# A minibinder at the GOLD domain of C34C12.6

The target was the GOLD domain of the CRAL-TRIO domain-containing protein C34C12.6 from Caenorhabditis elegans: PKSSHKDVSPAEKFVFKIQVPNGKKLLWDFTASGELQFAIFRGNNRNDLVFPSLHLITNKLNEEGSLDNVSDSEISFEFQNLSGYFTLKLEYTVAI

The starting design was a 70-residue minibinder: DEKEDLRKARKLFKEYLMTGSKKALDDLADTIIKNPSIAEYVGGEPGRIYISESDFDNKDIVKERIREAQ

In silico complex, binder last:
Amino acid sequence: PKSSHKDVSPAEKFVFKIQVPNGKKLLWDFTASGELQFAIFRGNNRNDLVFPSLHLITNKLNEEGSLDNVSDSEISFEFQNLSGYFTLKLEYTVAI
Amino acid sequence: DEKEDLRKARKLFKEYLMTGSKKALDDLADTIIKNPSIAEYVGGEPGRIYISESDFDNKDIVKERIREAQ
Repeated sequence: PKSSHKDVSPAEKFVFKIQVPNGKKLLWDFTASGELQFAIFRGNNRNDLVFPSLHLITNKLNEEGSLDNVSDSEISFEFQNLSGYFTLKLEYTVAI
Repeated sequence: DEKEDLRKARKLFKEYLMTGSKKALDDLADTIIKNPSIAEYVGGEPGRIYISESDFDNKDIVKERIREAQ
């Protein structure tokens, strides 16, 4: 019901931002059709990672998690398609 | 089962990455030793956690491979 879909072209990335209100926590859940590099960073500064970025495969289990230390912050999610050939079909939900 | 162990391992890995918790590292190693097939699906940077077949019975080696994956 609330999931979103994004096709990420070979070797490209998809980035979006979300503002986390004061007192709220951030949740995510996604599956992807291939290997990706997943990152969460504060503001527009990719060097300000919430944790080291992750090389992930989600065919056995979706990636899900939560953060409660990012309230009153602008947070960026980045999904990088690691394939130079296949489109990455991403299904994701980000909620507060 | 395998999915539940992987779910636990991903949570522990994120906890370890965020806090440096030695307990999270220890628990993650135990979880991987219990169900070695999950290791490559947990995540990692620059690459996924890789543990050779001969190393799974040595918890210190498993922990070192986890440290190398971040």

The site centred on the target's strands and loops from Phe51 to Glu64, together with Glu35 and Gln37. It offered hydrophobic side chains such as Leu54, Ile57 and Leu61, acidic ones such as Glu63, and backbone groups available for hydrogen bonds.

In the starting complex, the binder's helix 1 ran from target Lys60 and Leu61 to Phe51 and Pro52, with binder Arg10 and Lys14 forming salt bridges to target Glu63. From helix 3, binder Tyr41 rested against target Ile57 and Lys60, and the loop after that helix lay beside target Ser53 and His55. All structures and changes in binding described here came from computation, not experiment. Each mutant was built on the best design so far, the current lead, and compared with it.

## The binder's loop and the surrounding scaffold

The first mutant combined E45K and Y50K, and it came out ahead of the starting design in the prediction. In the binder's loop, Glu45 had rested against target Ser53, whereas Lys45 only grazed Pro52 and Ser53. Binder position 50 made no lasting contact in either form, while binder Lys14 gained packing against target Phe51. A more positive loop may have suited a site bearing several glutamates, but neither substitution was tested alone. Both were carried forward.

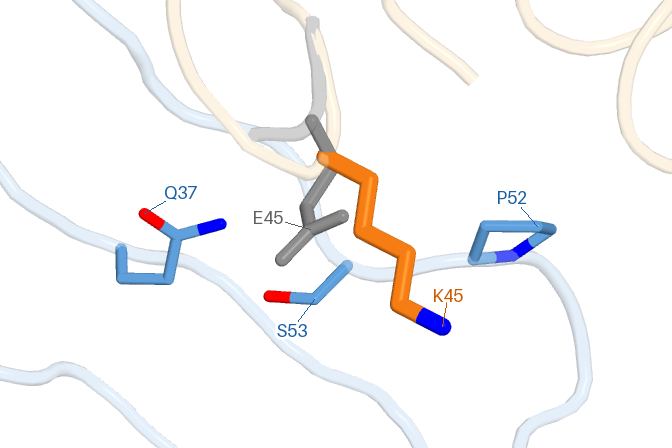
The binder substitution E45K, with the old side chain in gray, the new one in orange, and target Gln37, Pro52 and Ser53 in blue. These views use one predicted model apiece and draw its polar contacts as dashes; the text goes by what most predictions agree on, which may be fewer bonds.

With K22E, A24I and G43S, the predicted effect was strongly negative. Binder positions 22 and 24, in helix 2, had no stable contact with the target before or after, and Ser43 in the loop brushed target His55 and Leu56 much as Gly43 had. Farther away, helix 1 gained some packing, but binder Arg10 lost its salt bridge to target Glu63 and its hydrogen bond to the backbone of Asn62. That suggested a shift in how the helix sat, without showing which substitution caused it. The current lead stayed.

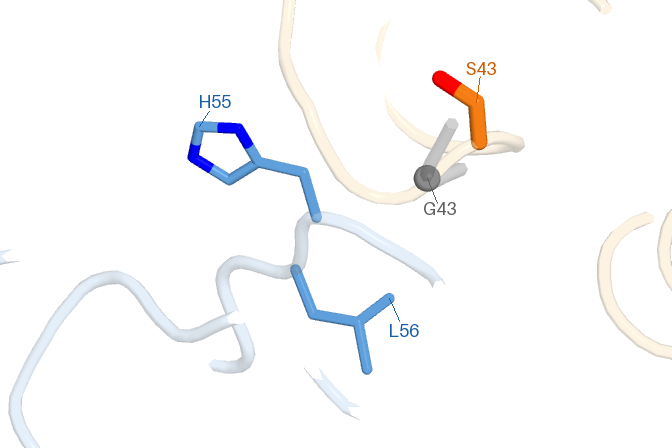
The binder substitution G43S beside target His55 and Leu56.

Together, P36K, P46N and R67K were expected to help. These binder positions lay in helix 3, the loop and helix 5, respectively, and none engaged the target steadily in either form. In helix 1, however, binder Lys3 and Arg10 gained packing against target Leu61 and Leu56, and binder Lys14 made a hydrogen bond to the backbone of target Glu64. Binder Arg7 gave up its salt bridge to that glutamate, and binder Met18 lost some packing. The benefit was presumably indirect, perhaps because replacing prolines let the backbone settle differently. This mutant became the current lead.

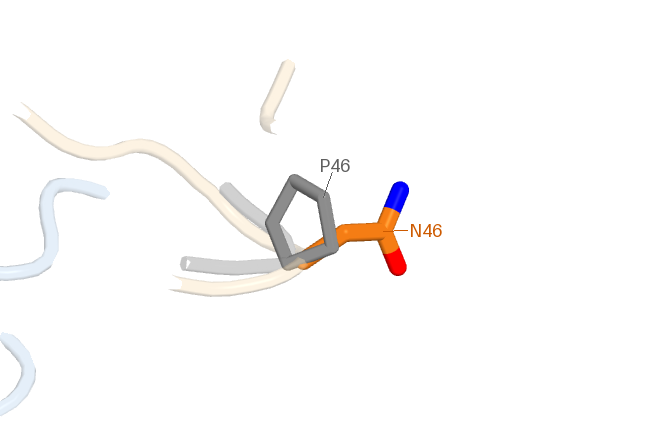
The binder substitution P46N, with no target residue near enough to be drawn.

## Helix 1 at target Leu61 and Glu63

The single substitution R10Q came out behind in the prediction. Binder Arg10 had packed against target Leu56, Leu61 and Glu63, donated hydrogen bonds to the backbone of Leu61 and Asn62, and formed a salt bridge with Glu63. Gln10 scarcely reached these residues. Glutamine is shorter and neutral, so it probably could not replace a guanidinium group serving both a carboxylate and backbone carbonyls. New polar contacts from binder Arg7 to target Asn62 and Glu64 did not compensate, and Arg10 was retained.

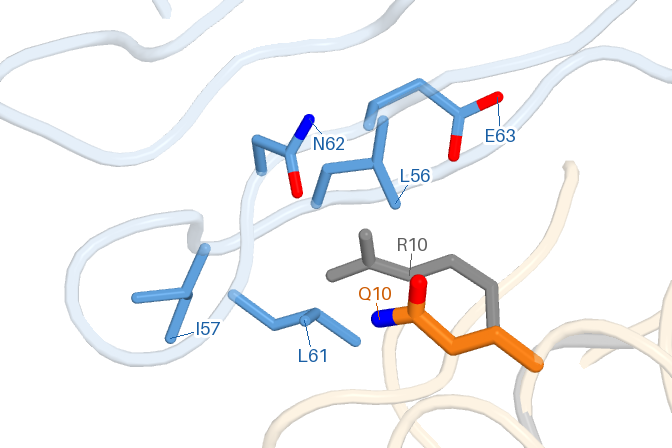
The binder substitution R10Q among target Leu56, Ile57, Leu61, Asn62 and Glu63.

## The loop beside target His55

G43L was expected to hurt badly. In the current lead, binder Gly43 made a backbone-to-backbone hydrogen bond with target His55, which Leu43 reduced to a glancing contact. Binder Gly44 also lost its hydrogen bond to target Gln37, and binder Arg48 its salt bridge to target Glu35, although binder Lys45 found new contacts. Glycine permits close approaches and backbone angles that other residues disfavor, so a side chain here may have distorted the loop. The earlier mutant containing G43S was consistent with that reading. Gly43 was kept.

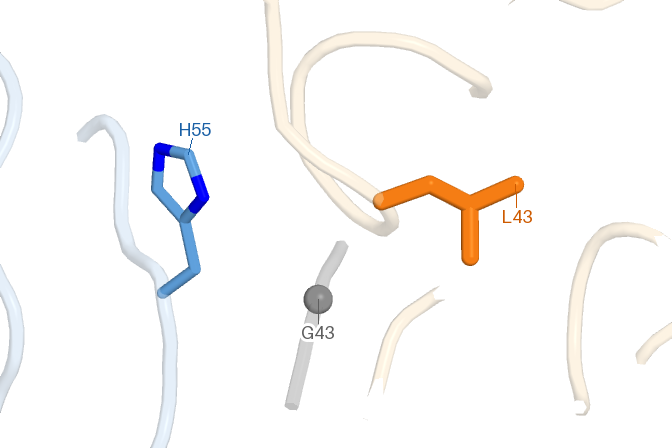
The binder substitution G43L next to target His55.

For G47Y, the predicted effect was negative. Both glycine and tyrosine at this binder loop position only skimmed target His55, so the ring added no firm contact. Packing along helix 1 was partly lost and partly gained, and binder Gly44 acquired a backbone hydrogen bond to target His55. These mixed changes did not clearly explain the result, and the substitution was dropped.

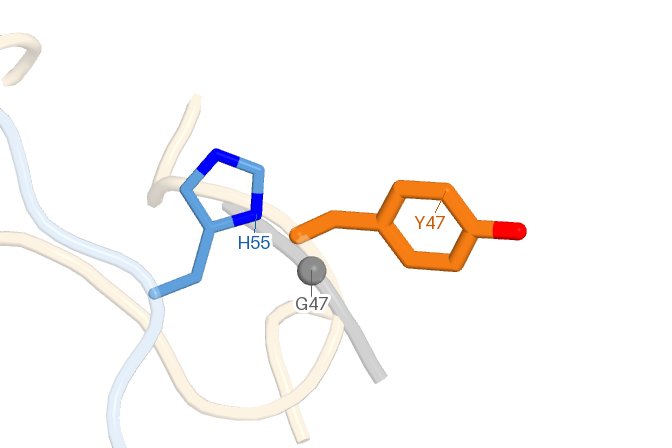
The binder substitution G47Y near target His55.

The R48Y mutant fell far behind the current lead in the prediction. Binder Arg48 had formed a salt bridge with target Glu35 while lying against His55 and Ile57. Tyr48 kept the Ile57 contact and hydrogen-bonded to Glu35, but lost the charge pairing and the packing against His55. A neutral hydroxyl on a rigid ring was apparently a poor replacement for a flexible cation, and Arg48 remained.

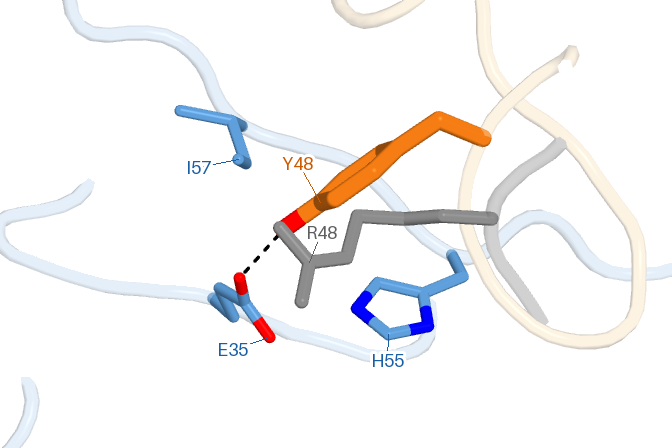
The binder substitution R48Y with target Glu35, His55 and Ile57.

## Helix 3, the loop and their neighbors

A39V came out slightly ahead in the prediction. Neither alanine nor valine at this position in the binder's helix 3 made a persistent target contact, and the only interface change was that binder Arg10 stopped packing against target Leu56. The contacts therefore did not account for the small gain. Val39 was carried into the current lead.

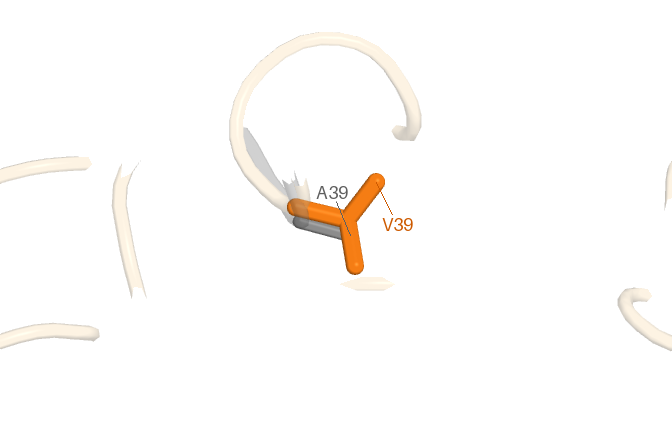
The binder substitution A39V, with no target residue close enough to appear.

The combination of R7K, A29I and G44D had a large negative predicted effect. Binder Lys7 lay against target Leu61 as arginine had, binder position 29 in helix 2 still had no regular contact, and binder Asp44 preserved the backbone hydrogen bond to target Gln37. Elsewhere, only helix 1 packing was reshuffled, so the contacts gave no clear cause. Losing a loop glycine or adding an acid there might have been costly, but the substitutions were not separated. None was kept.

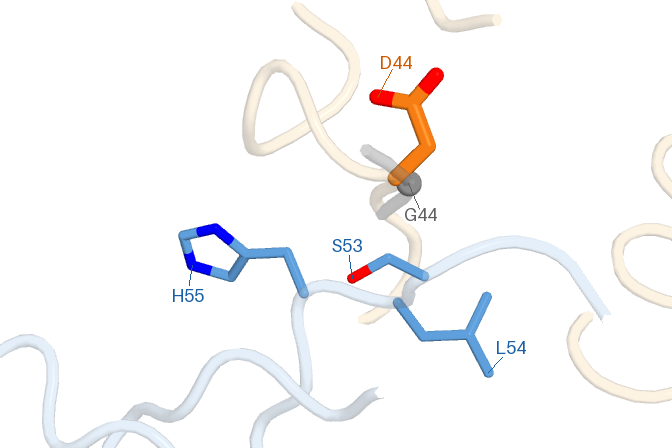
The binder substitution G44D alongside target Ser53, Leu54 and His55.

Pairing T31I with R48K left the prediction essentially level. Binder position 31, in helix 2, had no steady partner on the target either way. Binder Lys48 reproduced arginine's salt bridge to target Glu35 and its packing against His55. Set beside R48Y, this suggested that positive charge on a long, flexible side chain mattered more than arginine itself. The current lead was unchanged.

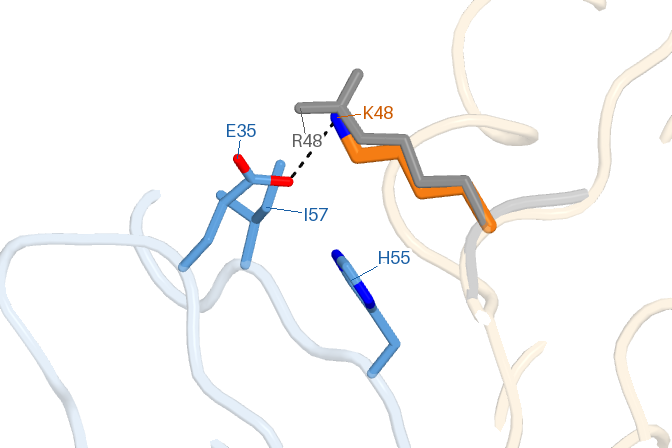
The binder substitution R48K with target Glu35, His55 and Ile57.

Y41Q was expected to hurt. Binder Tyr41, in helix 3, had packed against target Ile57 and Lys60. Gln41 still touched both and added a hydrogen bond to target Asn59. The aromatic ring may have covered the isoleucine and the lysine's aliphatic stem better, and a new hydrogen bond often gains little when it replaces one to water. Tyr41 stayed.

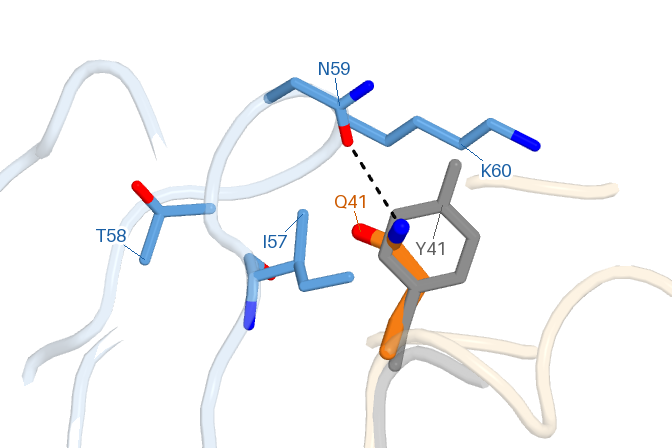
The binder substitution Y41Q facing target Ile57, Thr58, Asn59 and Lys60.

K45N made no appreciable difference to predicted binding. Binder Lys45 had been joined to target Ser53 backbone to backbone. Asn45 hydrogen-bonded to the Ser53 backbone and used its own backbone to reach target Gln37, while helix 1 traded some contacts. A positive charge thus seemed unnecessary at position 45, and any benefit from E45K may have come from removing the acid. The current lead kept Lys45.

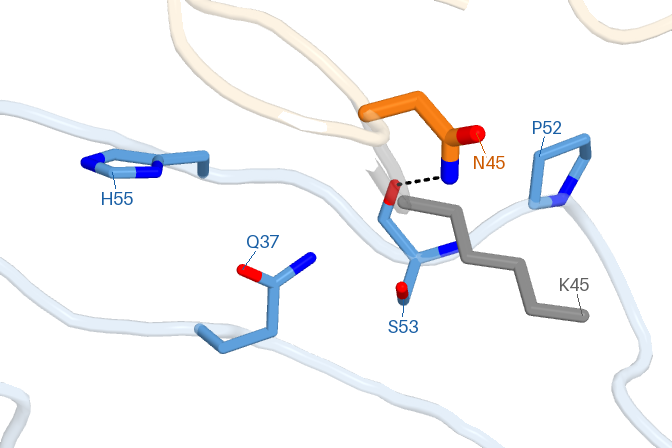
The binder substitution K45N near target Gln37, Pro52, Ser53 and His55.

A mutant carrying R7Y, G44T and K45Y came out far behind in the prediction. Binder position 7 switched from target Leu61 to Glu64. In the binder's loop, Thr44 made its backbone hydrogen bond to target His55 instead of Gln37, and Tyr45 leaned on target Gln37 and lost the backbone bond to Ser53. Binder Lys14 also lost its bond to the target Glu64 backbone. Bulkier residues may have displaced both helix and loop, though no single substitution could be blamed. The mutant was set aside.

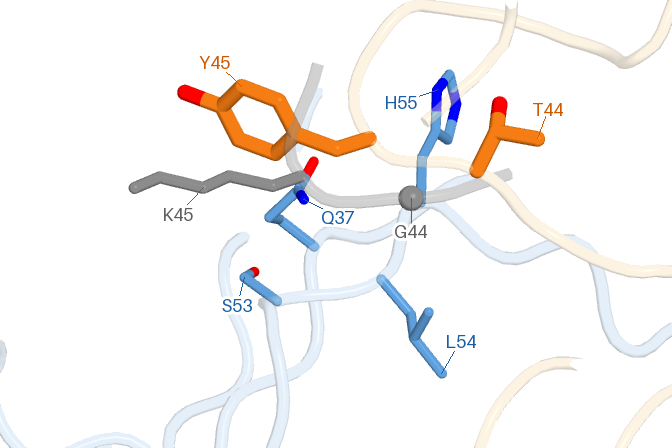
The binder substitutions G44T and K45Y with target Gln37, Ser53, Leu54 and His55.

The predicted effect of Y41N was negative. Binder Asn41 hydrogen-bonded to target Asn59 and to the backbone of Asn59 and Lys60. It still packed against Lys60, but lost tyrosine's contact with Ile57, and binder Gly43 lost its backbone bond to target His55. As with glutamine, extra polar contacts apparently could not make up for the ring, and Tyr41 was retained.

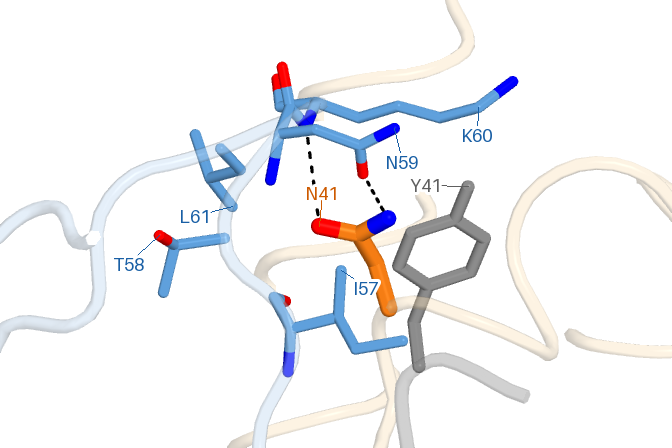
The binder substitution Y41N beside target Ile57, Thr58, Asn59, Lys60 and Leu61.

## The interface as a whole

The best design overall carried P36K, A39V, E45K, P46N, Y50K and R67K: DEKEDLRKARKLFKEYLMTGSKKALDDLADTIIKNKSIVEYVGGKNGRIKISESDFDNKDIVKERIKEAQ

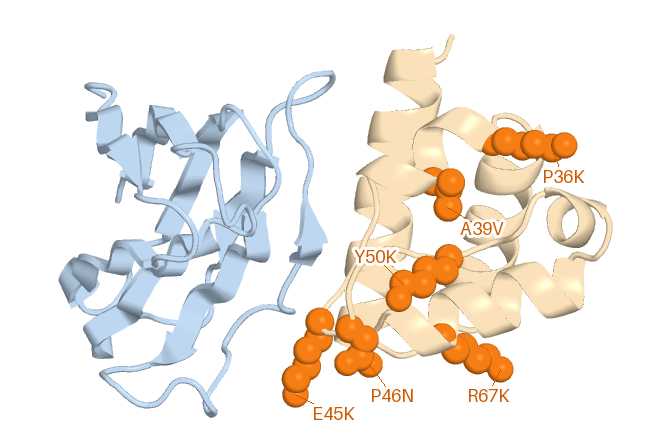
The whole final complex, with the target in pale blue, the binder in pale orange, and side chains that differ from the start as orange spheres.

This design came out far ahead of the start in the prediction, with moderate confidence in its modelled interface. Of its substituted positions, only 45 contacted the target steadily, so much of the gain may have been indirect.

On the binder's helix 1, the predictions favored arginine at position 10, reaching target Glu63 and the nearby backbone. The best design also kept binder Lys14 at target Glu63, Glu2 at target Lys60, Leu6 at target Leu61, and Leu17 and Met18 at target Pro52, although these were never varied. At binder position 41, the predictions favored an aromatic ring over target Ile57 and Lys60, and at 48, arginine or lysine facing target Glu35. Position 45 accepted lysine or asparagine.

In the binder's loop they favored glycine at 43 and 47, and less certainly at 44, which was changed only in combination. The changes to avoid, by these predictions, were adding side chains at those glycines, removing the positive charge at 10 or 48, and trading the ring at 41 for a small amide.